# Minibinder design against a Parcubacteria sigma-70 region 2 protein

The target was an RNA polymerase sigma-70 region 2 domain-containing protein from the Parcubacteria group.

Target sequence: MLGKRFEKELEMIENALQDEQSKDEFKEYLKPLVEAIAEAYYKNKKARRVSKKKLIEAGWAHFDFALKKYKERAELMMERKNELFYFSTYFTWFIRQGIVEYLKSLDKK

Starting binder sequence: MPLSPEEQKYYEILEKLIKLAAKANTEEAREEAYKVGEKIVKEFKKEGVKEKTMFSLHSRAFDKYARNSPNWLFVIVLFAKMDAELLN

A model of the two together, with the target as the first chain:
Amino acid sequence: MLGKRFEKELEMIENALQDEQSKDEFKEYLKPLVEAIAEAYYKNKKARRVSKKKLIEAGWAHFDFALKKYKERAELMMERKNELFYFSTYFTWFIRQGIVEYLKSLDKK
Amino acid sequence: MPLSPEEQKYYEILEKLIKLAAKANTEEAREEAYKVGEKIVKEFKKEGVKEKTMFSLHSRAFDKYARNSPNWLFVIVLFAKMDAELLN
Repeated sequence: MLGKRFEKELEMIENALQDEQSKDEFKEYLKPLVEAIAEAYYKNKKARRVSKKKLIEAGWAHFDFALKKYKERAELMMERKNELFYFSTYFTWFIRQGIVEYLKSLDKK
Repeated sequence: MPLSPEEQKYYEILEKLIKLAAKANTEEAREEAYKVGEKIVKEFKKEGVKEKTMFSLHSRAFDKYARNSPNWLFVIVLFAKMDAELLN
């Protein structure tokens, strides 16, 4: 059953939407996730054309958008009760999208 | 849409992998999960399972078996490694 992790993340999201200090703290909470995903891409030979730092930066590209969209979806999830999922899970798709978009942009030259 | 025979076979193996990964608490168990994940992505890509289908099945298996596991971060990292393998 979902519980403490979901409630913790939802509280952090509400705070992050209200002030920059809380937003920075939430980013620190998520940092291991972004770094882990970027590291997985960095070990792929195609992605090694760029620094791991660039992949991490790309992983954050959609953070503000993901935060707002999750808020909207969380309200619907609370109404439906059984469709709960974590922001950190939701955010992984945006981390991936940011990295893939960056890598593809390198091929447009 | 119903899964093709190849897609169904991939998903059955993926389910077993995700269940094991959700319980993995040793370096050996984690390394085995990484090896299996890389292997099945490579094999089923050759069998014609599309990248977007694999992404969808990864999400489905995660939601069903791992999203509430205390080991969720490892499973996400496993997924990231499998997704990155598709770039090859």

All structures and binding outcomes described here were computed, not measured.

## Trial 1

The starting design, the first template, received F to L at position 55, L to W at 73 and E to Q at 85. F55 had rested against target R96 and L73 against target L33, while E85 only grazed target N44.

Predicted affinity was lower. The variant could not be placed reliably on the target, and no single change could be blamed.

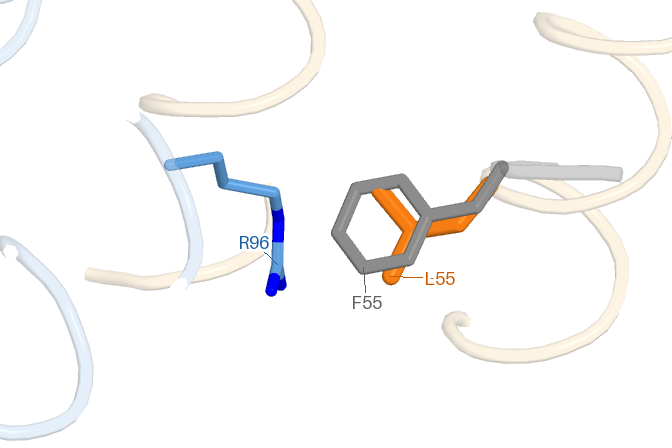
F to L at binder position 55 near target R96, overlaid on the template's pose, with the old side chain gray, the new one orange and the target blue. Each close-up shows one of several predicted models, with close polar atoms joined by dashes; some don't hold up in repeat predictions, and the text doesn't count them.

## Trial 2

Three changes fell in binder helix 4: L to K at position 73, A to E at 80 and K to M at 81. The originals touched target L33, I37 and A40, respectively, and K81 also lay near the like-charged target K43.

The variant came out behind in the prediction, with no dependable binding mode. Placing charges against nonpolar L33 and I37 may have outweighed any relief of repulsion.

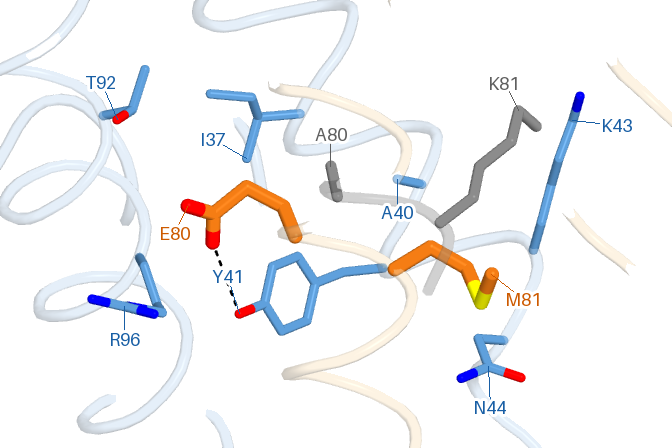
A to E at position 80 and K to M at 81, with target I37, A40 and K43.

## Trial 3

A to D at position 80 replaced the methyl group lying against target I37.

Predicted affinity fell, and the pose became uncertain. A carboxylate is costly to strip of water, and an isoleucine neighbour probably offered nothing in return.

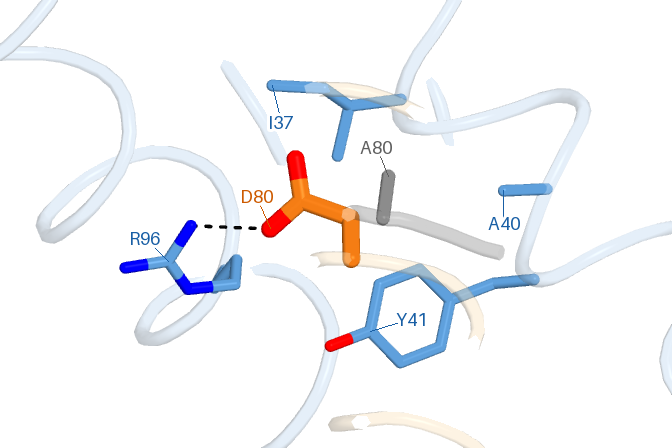
A to D at position 80, with target I37, A40, Y41 and R96.

## Trial 4

L to S at position 73 shortened the side chain that met target L33.

This design scored below the template and had no trustworthy pose. Leucine apparently supplied a nonpolar fit that a small hydroxyl could not.

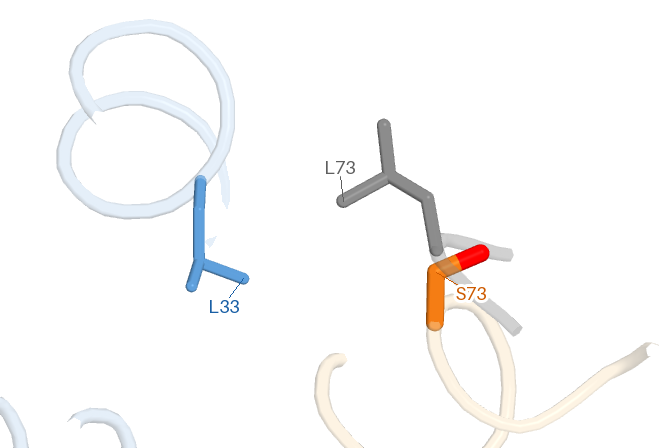
L to S at position 73, beside target L33.

## Trial 5

The change was R to L at position 67, in a binder loop. The arginine lay against target F85 and hydrogen-bonded to the backbone of target L84, while its own backbone bonded to target R5.

By the model, the variant was less likely to bind, and its placement was unresolved. The site may need a long, flexible side chain with a polar tip.

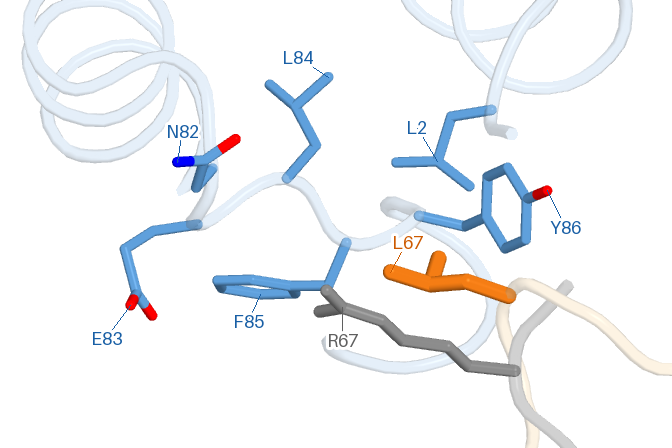
R to L at position 67, overlaid on the template's pose near target L84 and F85.

## Trial 6

The binder's C-terminus received A to V at position 84, L to K at 87 and N to Q at 88. A84 and L87 both leaned on target Y41, and N88 and the backbone of A84 hydrogen-bonded to target N44.

Predicted affinity dropped, and no convincing complex emerged. Crowding by valine or a charge against Y41 could have been responsible, but the effects were not separated.

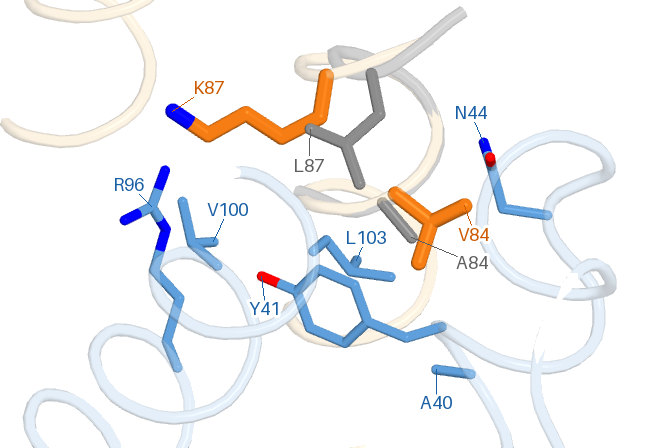
A to V at position 84 and L to K at 87, overlaid on the template's pose near target Y41 and N44.

## Trial 7

I to S at position 76 altered a helix 4 residue nestled among target L33, I37 and T92.

The variant came out ahead in the prediction and became the template. Serine only skimmed I37 and T92. Binder F55 and L87 reached target V100, while F55 stopped leaning on target R96 and binder N88 lost its bond to target N44. The smaller side chain may have let the helices settle differently.

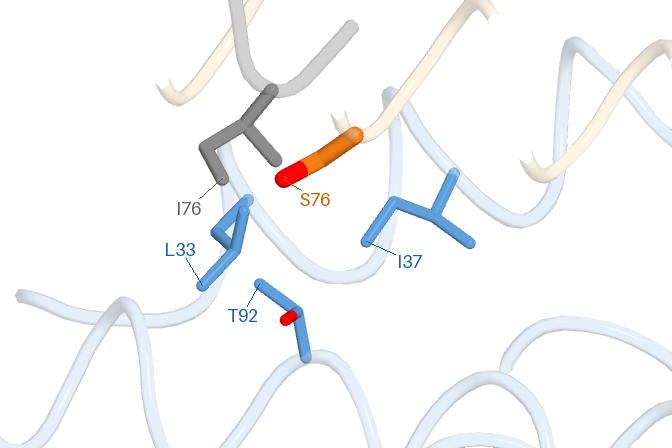
I to S at position 76, with target L33, I37 and T92.

## Trial 8

N to Q at position 88 lengthened the binder's last side chain, which now only brushed target N44, K45, K46 and R48.

Predicted affinity was lower. Glutamine hydrogen-bonded to N44 and lay against K46, so the contacts did not explain the result.

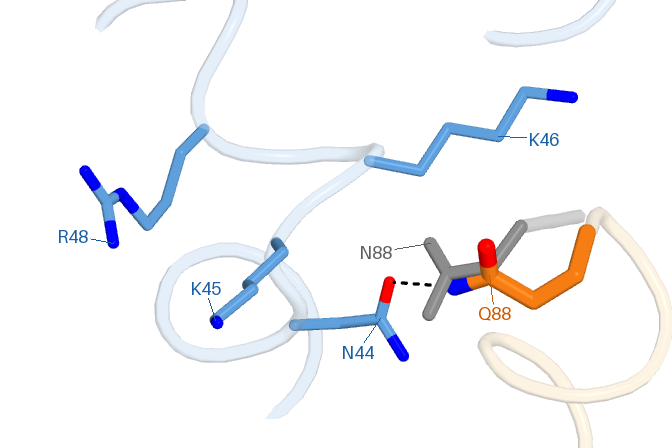
N to Q at position 88, with target N44, K45, K46 and R48.

## Trial 9

This trial combined F to L at position 55, L to R at 73 and K to Q at 81. F55 touched target V100 and bonded through its backbone to target R96, L73 grazed target L33, and K81 rested on target A40.

The combination scored below the template. Q81 kept its contact, but L55 made only glancing ones and R73 found no stable partner. Either loss could have mattered.

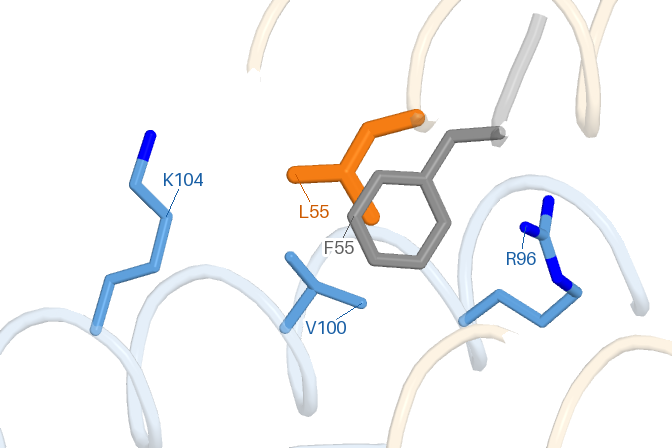
F to L at position 55, with target R96, V100 and K104.

## Trial 10

The changes were F to Y at position 55, N to Y at 68 and A to E at 80. F55 met target R96 and V100, N68 hydrogen-bonded to the backbone of target L84, and A80 now sat against target Y41.

Predicted affinity fell sharply, leaving no credible pose. An acid at 80 was again suspect, although either tyrosine could have contributed.

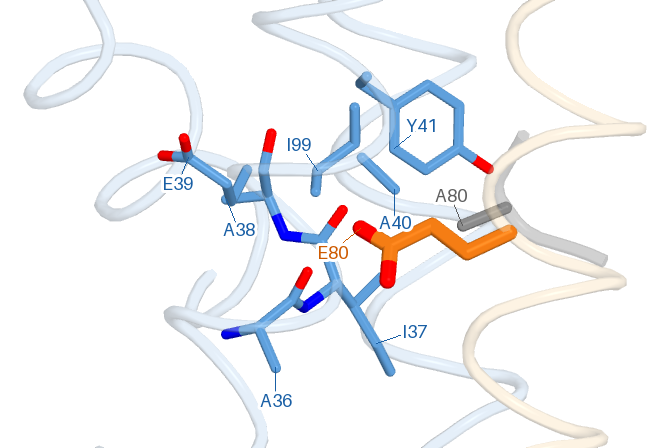
A to E at position 80, overlaid on the template's pose near target I37, A40 and Y41.

## Trial 11

R to W at position 67 replaced the loop arginine, which lay on target F85 and close to the like-charged target R73.

The variant was far less likely to bind, by the model, and could not be positioned with confidence. Like leucine, the rigid indole lacked a flexible, charged end, which may have mattered more than the nearby repulsion.

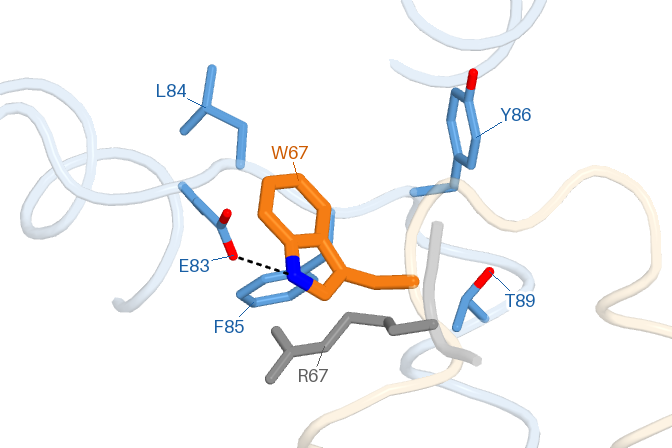
R to W at position 67, with target E83, L84, F85 and T89.

## Trial 12

In binder helix 3, H to Q at position 58 changed a residue in marginal contact with target R96.

Predicted affinity rose substantially, and this became the template. Glutamine hydrogen-bonded to R96, plausibly because its flexible amide could present an oxygen to the guanidinium. Binder E51, S76 and D83 also gained packing against target K104, T92 and V100, respectively, suggesting a closer fit overall.

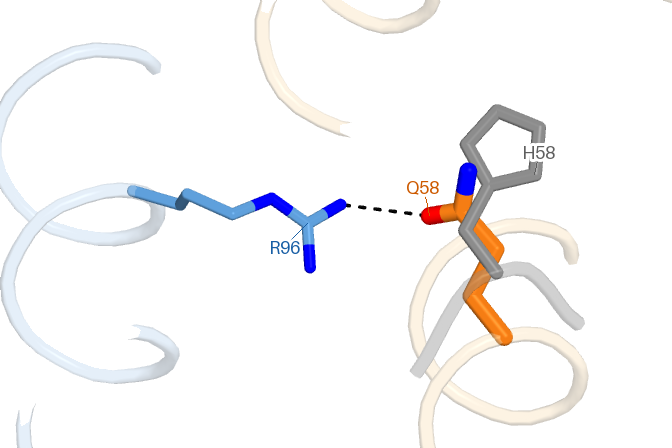
H to Q at position 58, beside target R96.

## Trial 13

S to R at position 59, F to L at 79 and D to G at 83 came together. S59 touched target W93, and F79 target R96. D83 lay against target Y41 and V100, hydrogen-bonded to Y41 and formed a salt bridge with R96.

The design scored above the template and replaced it. R59 and L79 both met W93, the backbone of L79 bonded to R96, and G83 made little contact. Binder R67, N68 and A80 gained contacts with target T89, E83 and I37, while binder W72 and S76 left target T92 and binder E51 stopped packing against target K104. Better enclosure of W93 may have helped, but no change was isolated.

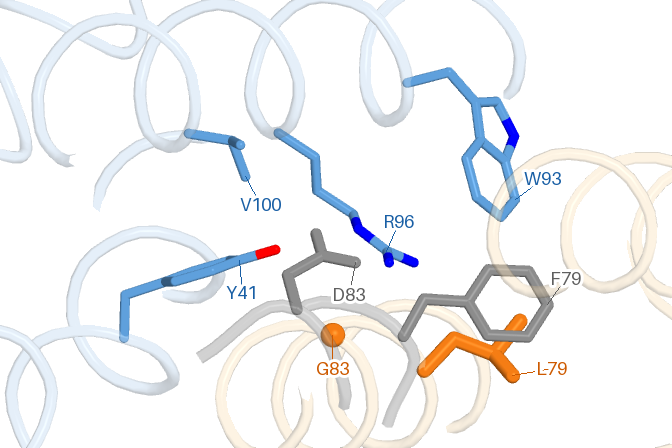
D to G at position 83 and F to L at 79, with target Y41, W93, R96 and V100.

## Trial 14

E to Y at position 51 replaced a helix 3 glutamate that formed a salt bridge with target K104.

Predicted affinity was essentially unchanged, and the template stayed. Tyrosine hydrogen-bonded to target Y41 and R96 and touched target V100, but binder L79 lost its backbone bond to R96. Gains and losses seemed to cancel.

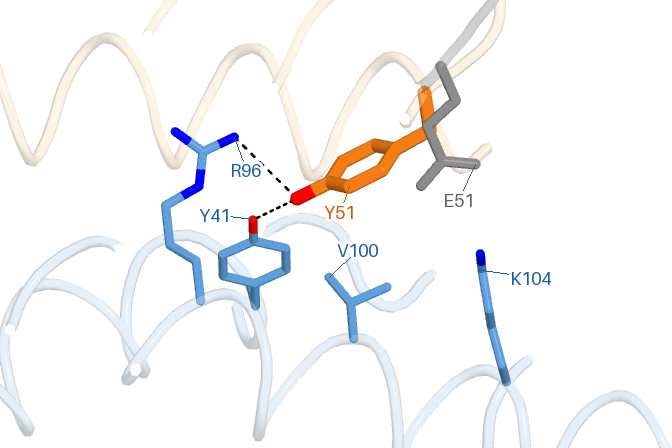
E to Y at position 51, with target Y41, R96, V100 and K104.

## Trial 15

The changes were F to M at position 55, R to F at 59 and L to W at 87. F55 lay on target W93 and R96, R59 on W93, and L87 on target Y41.

The variant came out far behind in the prediction. M55 and F59 kept those partners, whereas W87 left Y41 for target V100, L103 and K104. Binder E51 lost its salt bridge, and binder R67 and W72 lost target T89 and L33. The bulky tryptophan may have displaced the binder, though it was never tried alone.

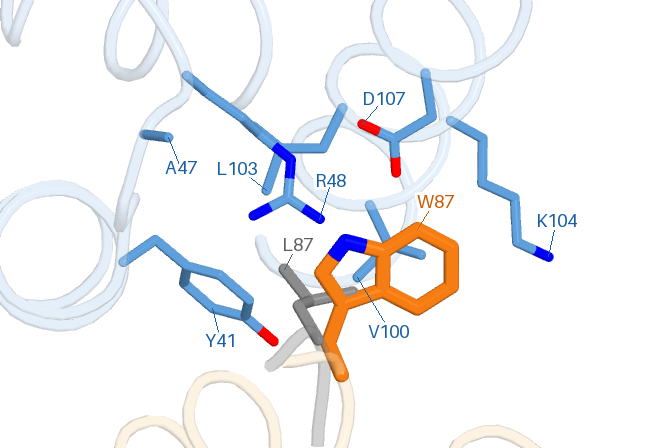
L to W at position 87, with target Y41, V100, L103 and K104.

## Trial 16

L to I at position 79 moved the branch point of a residue that touched target W93 and bonded through its backbone to target R96.

Predicted affinity fell. Isoleucine kept both interactions, but binder Q58 lost contact with W93, suggesting that side-chain shape here influenced the packing around the indole.

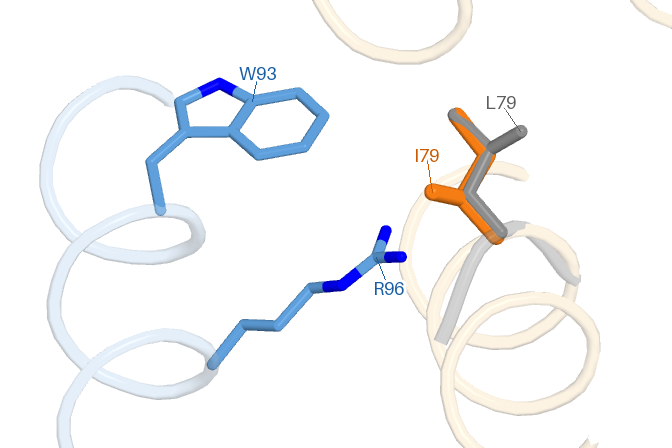
L to I at position 79, with target W93 and R96.

## Trial 17

L to K at position 79 put a charge in place of the same leucine, next to target W93 and R96.

This design scored far below the template. Lysine still touched W93 and hydrogen-bonded to target T92, and binder D63, N68 and L73 gained contacts. However, binder Q58 lost both W93 and R96, and binder E51 lost its salt bridge. A cation near R96 probably disturbed that network.

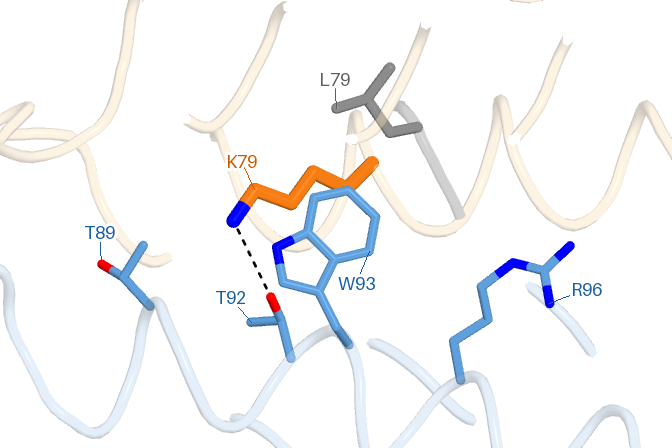
L to K at position 79, with target T92, W93 and R96.

## Trial 18

R to K at position 67 swapped the basic residue lying across target F85 and T89.

The two designs came out about level in the prediction, so the template was retained. Lysine kept F85 but not T89, and binder K81 lost target A40. Set against leucine and tryptophan on earlier templates, this suggested that a flexible cation was what mattered.

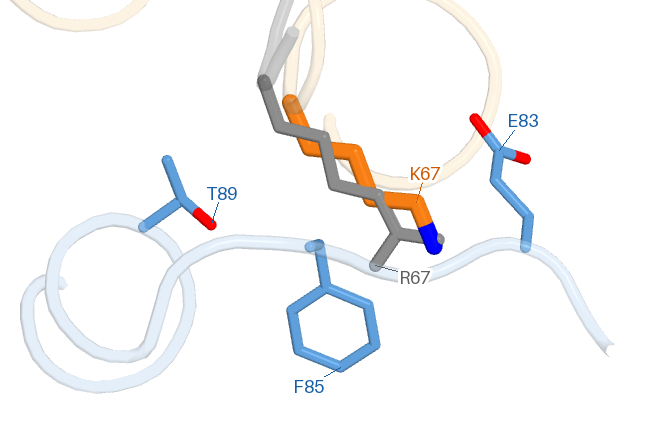
R to K at position 67, with target E83, F85 and T89.

## The final design and what the target wants

The best design came from trial 13 and carried H to Q at position 58, S to R at 59, I to S at 76, F to L at 79 and D to G at 83. Its predicted affinity was far above that of the starting design, and its interface was modelled with confidence.

Final binder sequence: MPLSPEEQKYYEILEKLIKLAAKANTEEAREEAYKVGEKIVKEFKKEGVKEKTMFSLQRRAFDKYARNSPNWLFVSVLLAKMGAELLN

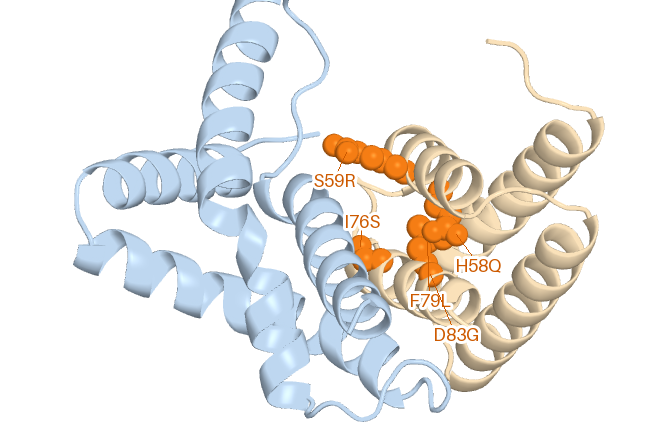
The final complex, with the target pale blue, the binder pale orange and side chains that differ from the start as orange spheres.

The predictions favored a close fit around target W93 and R96, provided by binder F55, Q58, R59, F62 and L79. Position 58 did best with glutamine, able to accept a hydrogen bond from R96, and position 79 preferred leucine to isoleucine and especially to lysine.

Along helix 4, they favored serine over isoleucine at 76, alanine at 80 against target I37, and leucine at 73, at least in the starting design. Binder W72 on target L33, S88 and T89, and binder A84 and L87 on target Y41, completed this face, although none was varied alone. At the edges, position 67 suited arginine or lysine beside target F85, position 51 accepted glutamate or tyrosine, and position 88 preferred asparagine to glutamine.

The predictions argued against an acid at 80, a cation at 79, a hydrophobic residue at 67 and, more tentatively, extra bulk at 87. New contacts alone did not ensure higher predicted affinity, particularly when the arrangement around W93 and R96 was disturbed.